Client: The target is a DUF4070 domain-containing protein from Planctomycetota, possibly just one domain of it: MVARGMNKTWFCQASISVADDPEVLDWAARAGCRMIFIGIEAEDIDALTEVNKRLNLKKGASAYQETFDRIHASGIAVLGAFIFGMDSDTPEALFRRAEFMVNSDVDAMQLTTMTPLPGTRLFQRLEEEGRLLYANFPNDWAHYDLTKLVHRPKSMPPDELWDIIRQCTERVYDLRTLKTKARRTLETTGSMEATEFAYRTNINYRNIGLALGTLV

The starting minibinder is: HSISLQSLFQFFLFQLMSGSVSIDLVKLLKKLFREFFEHGGKNFEEFRKEVKKEFKEFIEKHPDEDPEFIEQIYEQFLAFFEELYETMRRRNQ

Predicted structure:
Amino acid sequence: MVARGMNKTWFCQASISVADDPEVLDWAARAGCRMIFIGIEAEDIDALTEVNKRLNLKKGASAYQETFDRIHASGIAVLGAFIFGMDSDTPEALFRRAEFMVNSDVDAMQLTTMTPLPGTRLFQRLEEEGRLLYANFPNDWAHYDLTKLVHRPKSMPPDELWDIIRQCTERVYDLRTLKTKARRTLETTGSMEATEFAYRTNINYRNIGLALGTLV
Amino acid sequence: HSISLQSLFQFFLFQLMSGSVSIDLVKLLKKLFREFFEHGGKNFEEFRKEVKKEFKEFIEKHPDEDPEFIEQIYEQFLAFFEELYETMRRRNQ
């Protein structure tokens, strides 16, 4: 577990299995932790298999609510990271993932578009498969500024995937949704500090989406 | 072998949670992202000077924003782009 922001209300990064250790959660809360960042990625098994998230596969998507409940019992909010645009993703799966993010008790959400950054294994794989849209280097590096897809997804055209991700981002970070989540965070954690931290985090991601006109 | 740029990007996003991220700050980050990629990472020292200038001007123009937080974002932004620059240089070789 990696701690951040040690001089104020702080957060840490952990695997989903941290919920199985109530003594660690209680110790973290007493030390000032109010939010735990967990790479949730997706709620379905096909998506979890694609990213090879061993711990998430072990628990299954239906067990996420138990995980949230255990963390909330220590007065700690959950920041979940979700990946959109994996090769196994269909339009239906993407919209289901957005609805899961909205309707579950995850408190704050980082919506990440899968994109091939230079130097990553994903970039290397997509290059080897001939799926980079812009591969005449060095001139084509100008396309890799995170404002558009630079690869061909397997399940749909790149413009369709981008549009669906925009729609999901708008659904997830709708201001009414974020306010409803903040009320729920206070109910489940009993902590105004955790609630304010989770809400500010959601507003930060919303502002990123608004300023870019696209996904984060 | 090398540290994932995705991991560095995630650490950058972590730093954003230590403060309030205004729309104007995100617009600055987007502008600098675009400028880096438009030049193909050819002159990182010139880019470093531009980033420093832009963040200094941002702090001056936004007195209601926390300058310590903005300086932390500046440092993490440069760290990410320095690693990205080195990755792109190796690729271009």

What is the site like?

Consultant: It spans hydrophobic strand residues, loops bearing Pro118 and Asp145, and helical stretches around Trp141 and Asn204. All structures and binding changes here are computed, not measured. Spelled-out residues belong to the binder, and three-letter ones to the target. Each design modifies the incumbent, the best so far.

Client: Valine 21 contacts Asn204 and makes backbone hydrogen bonds to it and Asn207. Does valine 21 to serine affect binding at all?

Consultant: Yes, it weakens predicted binding. No reliable pose emerges, so the cause is uncertain.

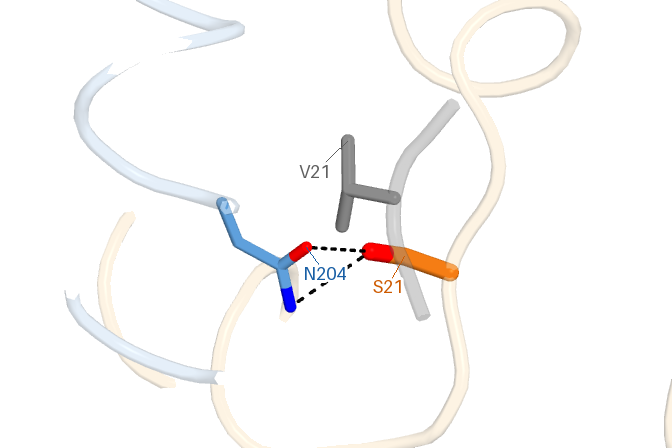
Valine 21 to serine near Asn204, with the old side chain gray, the new orange and target residues blue. Throughout, dashed lines are the polar contacts of just the one model drawn; the text goes by what most predictions agree on, which may be fewer bonds.

Client: Characterise leucine 5 to phenylalanine, serine 18 to glutamate and phenylalanine 33 to tyrosine. The first two only graze the target; the third rests on Leu146.

Consultant: Essentially unchanged predicted binding, so the incumbent stays. Phenylalanine 5 meets Leu117 and Pro118, glutamate meets Met6, and tyrosine hydrogen-bonds to Tyr144's backbone, without net benefit.

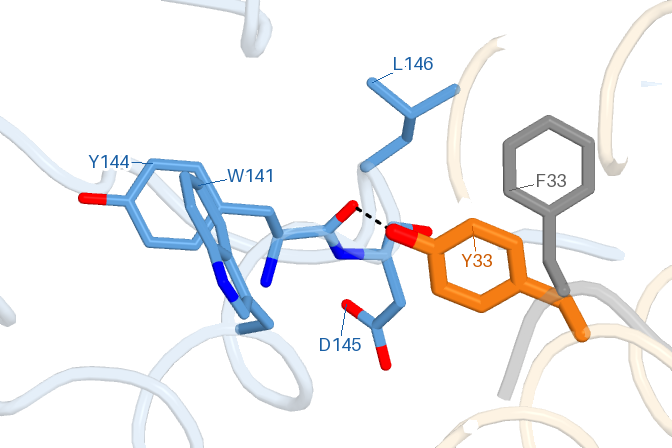
Phenylalanine 33 to tyrosine near Tyr144, Asp145 and Leu146.

Client: Are methionine 17 to glycine, valine 21 to leucine and arginine 91 to histidine bad news? Methionine lies against Thr201 and Tyr205, valine against Asn204, and arginine salt-bridges Glu127.

Consultant: No, predicted binding rises, and all three are kept. Glycine's backbone bonds to Thr201 and Asn204, leucine reaches Ile208, and histidine bonds to Glu127 while contacting Phe137 and Trp141. Any could be responsible.

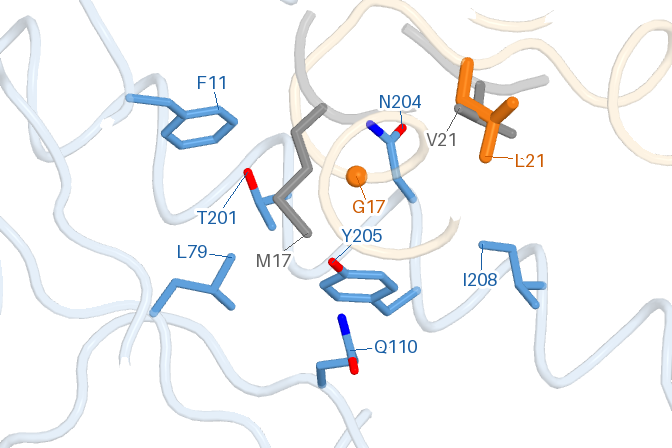
Methionine 17 to glycine and valine 21 to leucine near Thr201, Asn204 and Ile208.

Client: Threonine 87 sits against Pro118. Does threonine 87 to glycine do anything?

Consultant: Yes, it strengthens predicted binding and is kept. Glycine hardly contacts the target, but the binder shifts and its phenylalanine 37 reaches Pro118. Removing the side chain may make room.

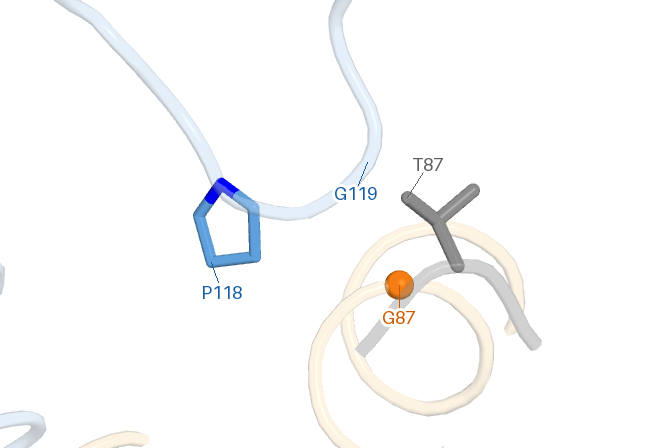
Threonine 87 to glycine near Pro118 and Gly119.

Client: Characterise leucine 13 to phenylalanine, where leucine touches Phe11.

Consultant: Predicted binding is about the same, so leucine stays. The ring reaches Ile208 and Val216, but backbone hydrogen bonds are both gained and lost, perhaps cancelling out.

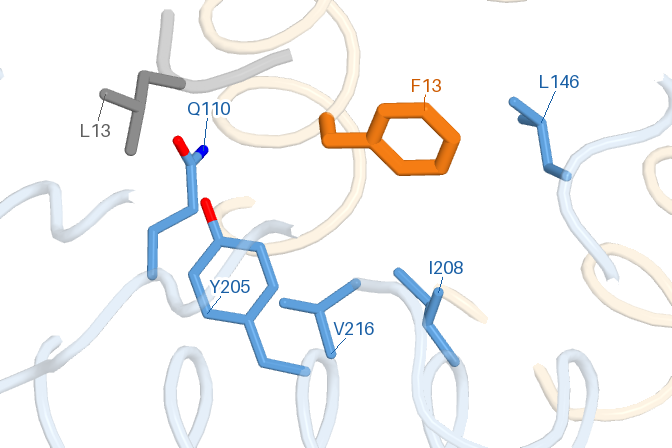
Leucine 13 to phenylalanine near Tyr205, Ile208 and Val216, with the old binder overlaid on the new pose.

Client: Frankly, is phenylalanine 33 to histidine, against Leu146, bad news?

Consultant: Yes, predicted binding suffers. Histidine finds no stable contact, probably because its polar ring suits Leu146 poorly.

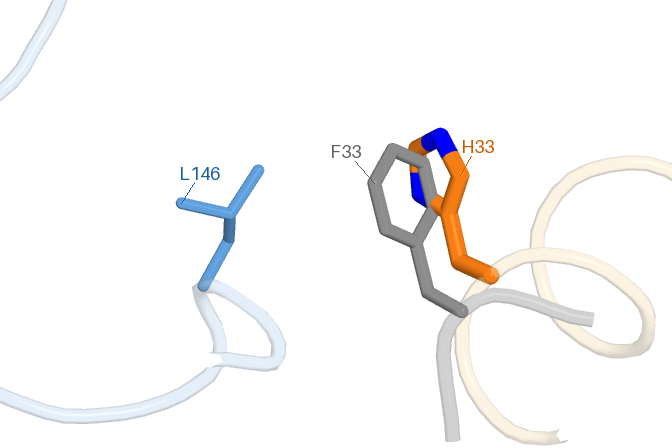
Phenylalanine 33 to histidine near Leu146.

Client: Leucine 5 has no lasting contact, and phenylalanine 33 still meets Leu146. Do leucine 5 to proline and phenylalanine 33 to isoleucine change anything?

Consultant: Yes, they greatly strengthen predicted binding, and both join the incumbent. Proline meets Thr120, isoleucine meets Asp145 and Leu146, and phenylalanine 9 settles against Leu117 and Leu146. Hydrophobic fit may improve, though neither substitution is isolated.

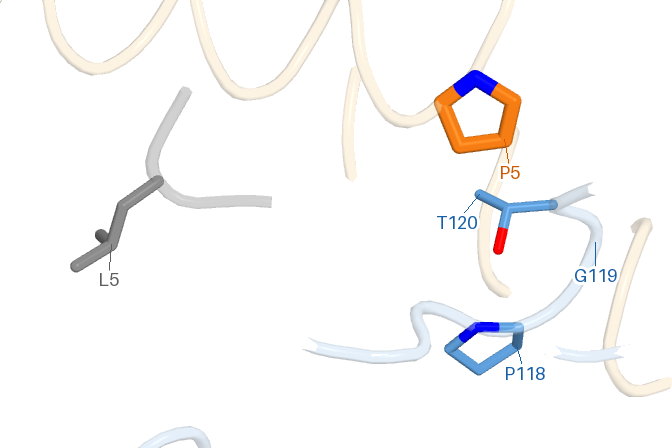
Leucine 5 to proline near Pro118 and Thr120, with the old binder overlaid on the new pose.

Client: Characterise phenylalanine 14 to asparagine with phenylalanine 37 to methionine. The first contacts the target's Phe11, Phe37 and Leu79; the second, Pro118, Trp141, Ala142, Tyr144 and Asp145.

Consultant: Impaired binding is predicted. Asparagine touches only Arg4 and Phe11, while methionine loses Pro118 and Trp141. Losing either ring plausibly leaves hydrophobic surface uncovered.

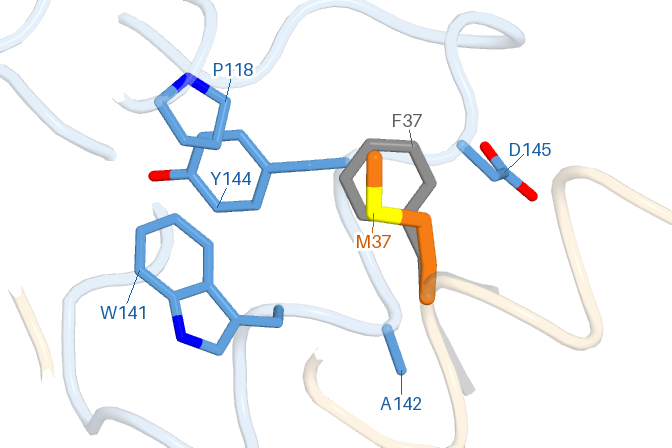
Phenylalanine 37 to methionine near Pro118, Trp141 and Tyr144.

Client: Are leucine 13 to glutamate and asparagine 92 to glutamine bad news? Leucine now touches Gln110, and asparagine hydrogen-bonds to Trp141.

Consultant: Yes, modelled binding suffers. Both contacts disappear; the cost could come from charge in hydrophobic surroundings, an overlong amide side chain, or both.

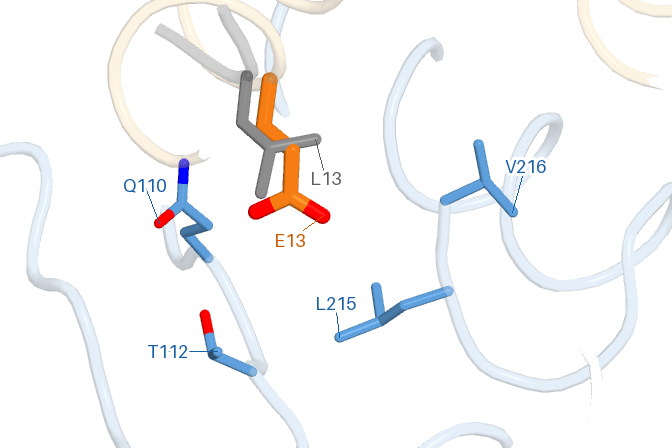
Leucine 13 to glutamate near Gln110 and Thr112.

Client: Do glutamate 38 to phenylalanine and asparagine 92 to leucine do anything? Glutamate just brushes Ala142; asparagine bonds to Trp141.

Consultant: Not really, the prediction is neutral, and neither is kept. Phenylalanine stays peripheral and leucine loses contact, suggesting that hydrogen bond is dispensable.

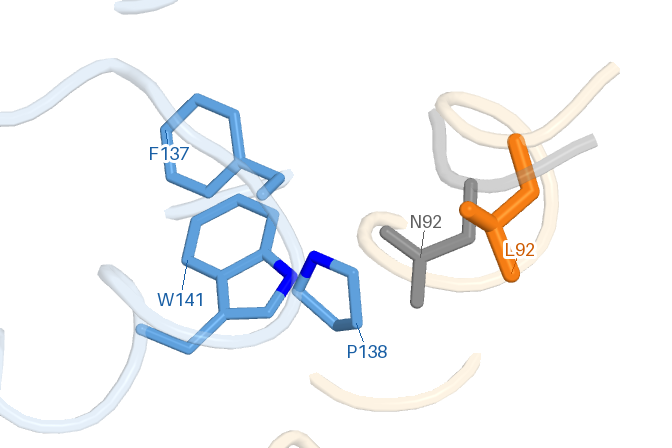
Asparagine 92 to leucine near Phe137, Pro138 and Trp141.

Client: Characterise arginine 34 to methionine with phenylalanine 37 to isoleucine. Arginine salt-bridges Asp145, and the ring spans Pro118, Trp141 and Tyr144.

Consultant: Severely impaired binding is predicted. The salt bridge vanishes, and isoleucine retains only Ala142 and Asp145. Lost charge pairing and lost aromatic packing may add up.

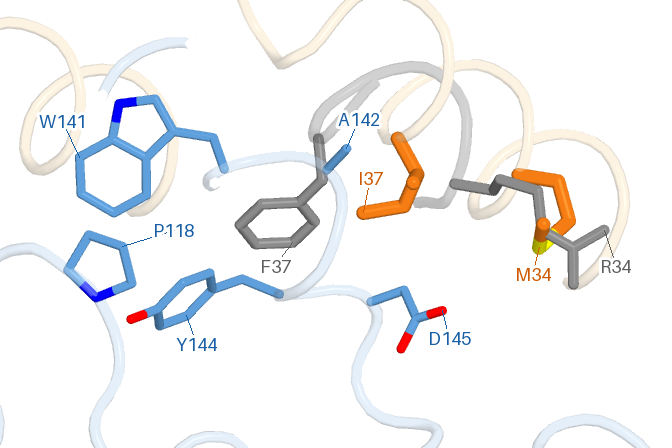
Arginine 34 to methionine and phenylalanine 37 to isoleucine near Trp141, Tyr144 and Asp145.

Client: Glutamine 6 only skims residues including Leu117 and Thr120. Is glutamine 6 to alanine bad news?

Consultant: Yes, predicted binding drops. The binder shifts, and proline 5 and phenylalanine 9 lose their loop contacts. Glutamine's own faint contacts don't explain why.

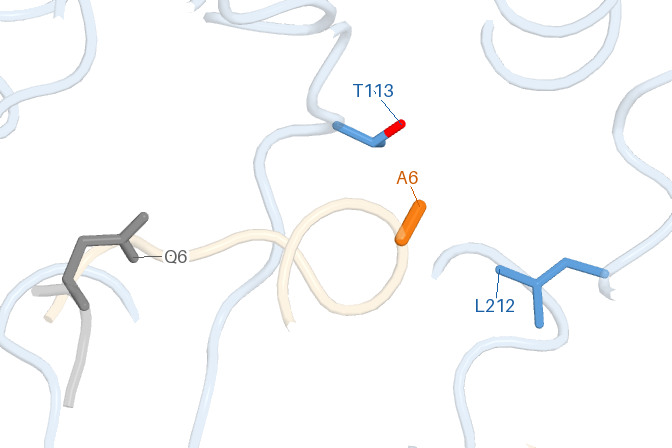
Glutamine 6 to alanine near Thr113 and Leu212, with the old binder overlaid on the new pose.

Client: Do serine 18 to tyrosine and glycine 40 to isoleucine matter? Serine touches Phe11 and bonds through its backbone to Arg200; glycine grazes Pro138 and Trp141.

Consultant: Yes, they sharply weaken predicted binding. Tyrosine meets Phe197 and isoleucine presses on Pro138 and Trp141, but hydrogen bonds to Ala142 and Trp141 go. Added bulk may displace the binder.

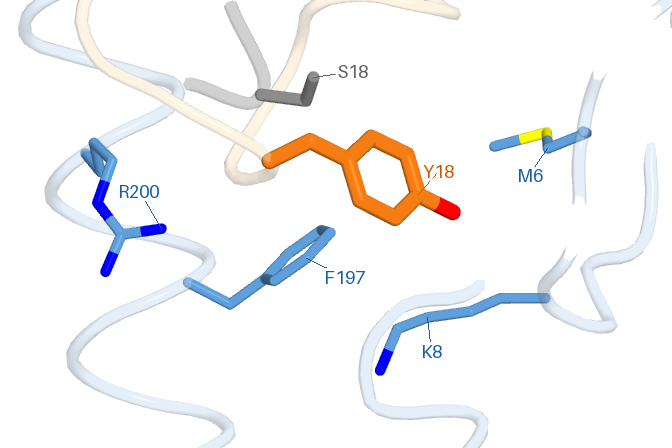
Serine 18 to tyrosine near Phe197 and Arg200, with the old binder overlaid on the new pose.

Client: Characterise phenylalanine 37 to valine alone, replacing the ring against Pro118, Trp141 and Tyr144.

Consultant: Impaired binding, as modelled. Valine reaches only Ala142 and Asp145, and is probably too short to span this patch.

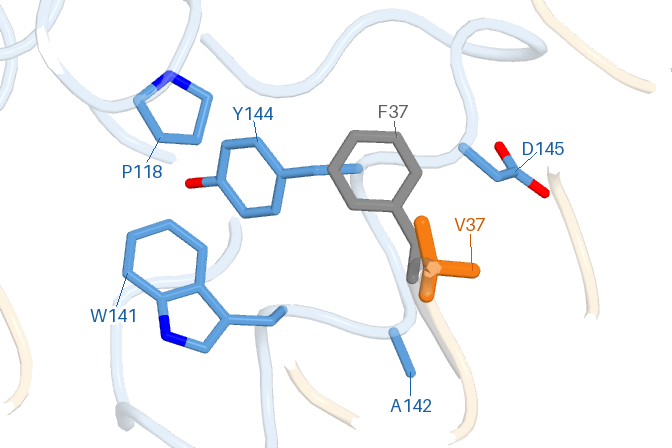
Phenylalanine 37 to valine near Pro118, Trp141 and Tyr144.

Client: Are serine 7 to asparagine and lysine 30 to glutamate bad news? Serine brushes Glu43; lysine hydrogen-bonds to Ala211's backbone.

Consultant: Yes, computed binding suffers. Asparagine holds no contact, and glutamate still touches Ala211 but cannot donate that bond, which may contribute.

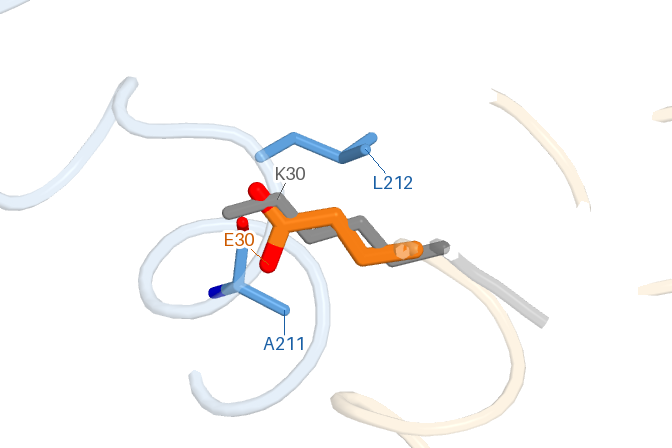
Lysine 30 to glutamate near Ala211 and Leu212.

Client: Proline 5 rests on Thr120, and serine 7 is near Glu43. Do proline 5 to leucine and serine 7 to lysine do anything?

Consultant: Yes, they weaken predicted binding, although leucine keeps Thr120 and lysine salt-bridges Glu43. Packing losses at Phe11 and Ala142 might contribute; the local contacts don't explain it.

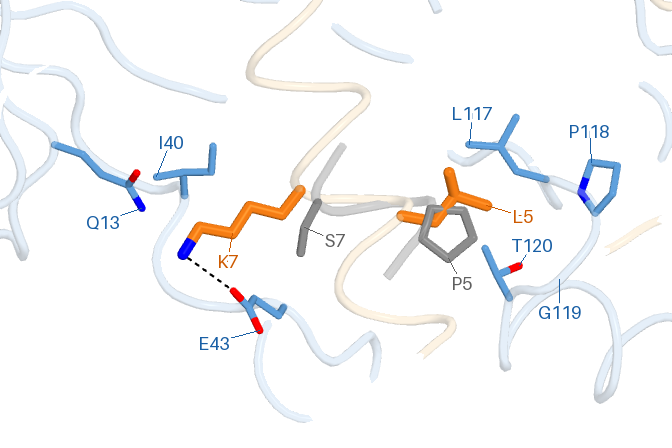
Proline 5 to leucine and serine 7 to lysine near Glu43 and Thr120.

Client: Characterise glycine 19 to aspartate with valine 26 to isoleucine. Glycine's backbone bonds to Asn204; valine contacts Ile208 and Ala211.

Consultant: Impaired binding is expected. Aspartate loses that bond, and isoleucine trades Ala211 for Asn207. The binder's loop may need glycine's flexibility, but the effects aren't separated.

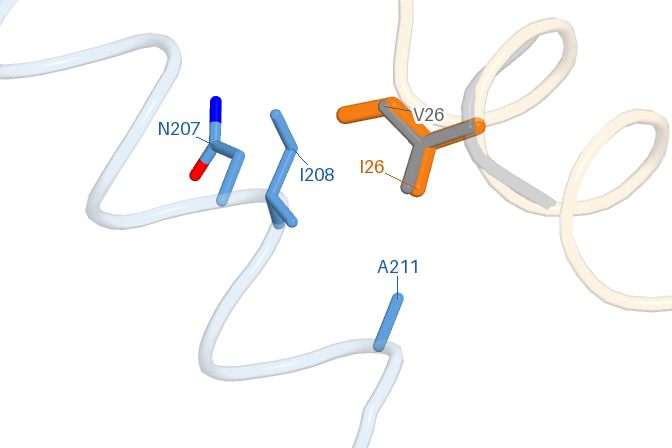
Valine 26 to isoleucine near Asn207, Ile208 and Ala211.

Client: Are leucine 13 to phenylalanine, serine 18 to glutamate and histidine 91 to tryptophan bad news? The old residues hydrogen-bond to Tyr205, Arg200 and Glu127 respectively, the first two through their backbones.

Consultant: Yes, predicted binding suffers. Phenylalanine meets the target's Phe11 and Phe37, glutamate meets Phe197, and tryptophan adds Phe123, but each loses its hydrogen bond. The new packing apparently doesn't compensate.

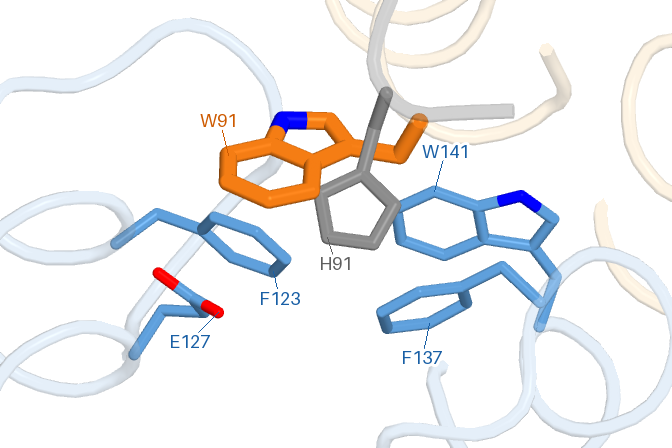
Histidine 91 to tryptophan near Phe123, Glu127, Phe137 and Trp141.

Client: Which design is best overall?

Consultant: The incumbent combining leucine 5 to proline, methionine 17 to glycine, valine 21 to leucine, phenylalanine 33 to isoleucine, threonine 87 to glycine and arginine 91 to histidine. Its predicted binding is far better than the start's, with a confidently modelled interface.

Its sequence is: HSISPQSLFQFFLFQLGSGSLSIDLVKLLKKLIREFFEHGGKNFEEFRKEVKKEFKEFIEKHPDEDPEFIEQIYEQFLAFFEELYEGMRRHNQ

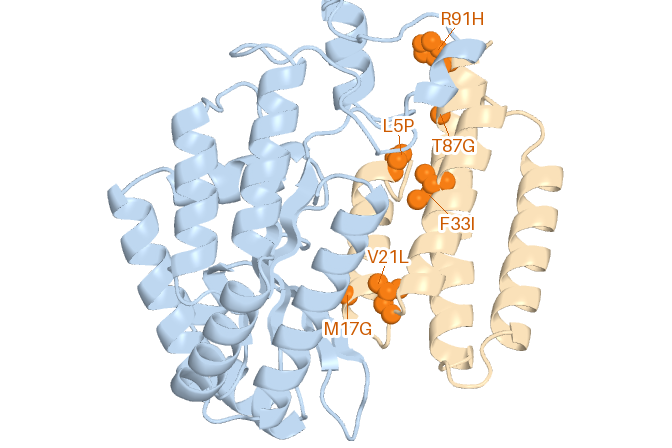
The final complex, with the target pale blue, the binder pale orange and substituted side chains as orange spheres.

Client: What does this target want from a binder?

Consultant: The predictions favor phenylalanine 37 spanning Pro118, Trp141 and Tyr144, with hydrophobic support from phenylalanines 9 and 14, leucine 21 and isoleucine 33. They favor small residues at binder positions 17 to 19, whose backbones bond to the Asn204 helix, and glycine 87 beside Pro118. Proline 5, lysine 30, arginine 34 and histidine 91 also appear well suited, though their evidence comes from combined substitutions.

They argue against shrinking phenylalanine 37, trimming glutamine 6, or placing serine at binder position 21 or histidine at 33. Less certainly, they disfavor added bulk at 18 and 40 and acidic residues at 13, 19 and 30. A new contact is worth pursuing only if the surrounding interface holds together.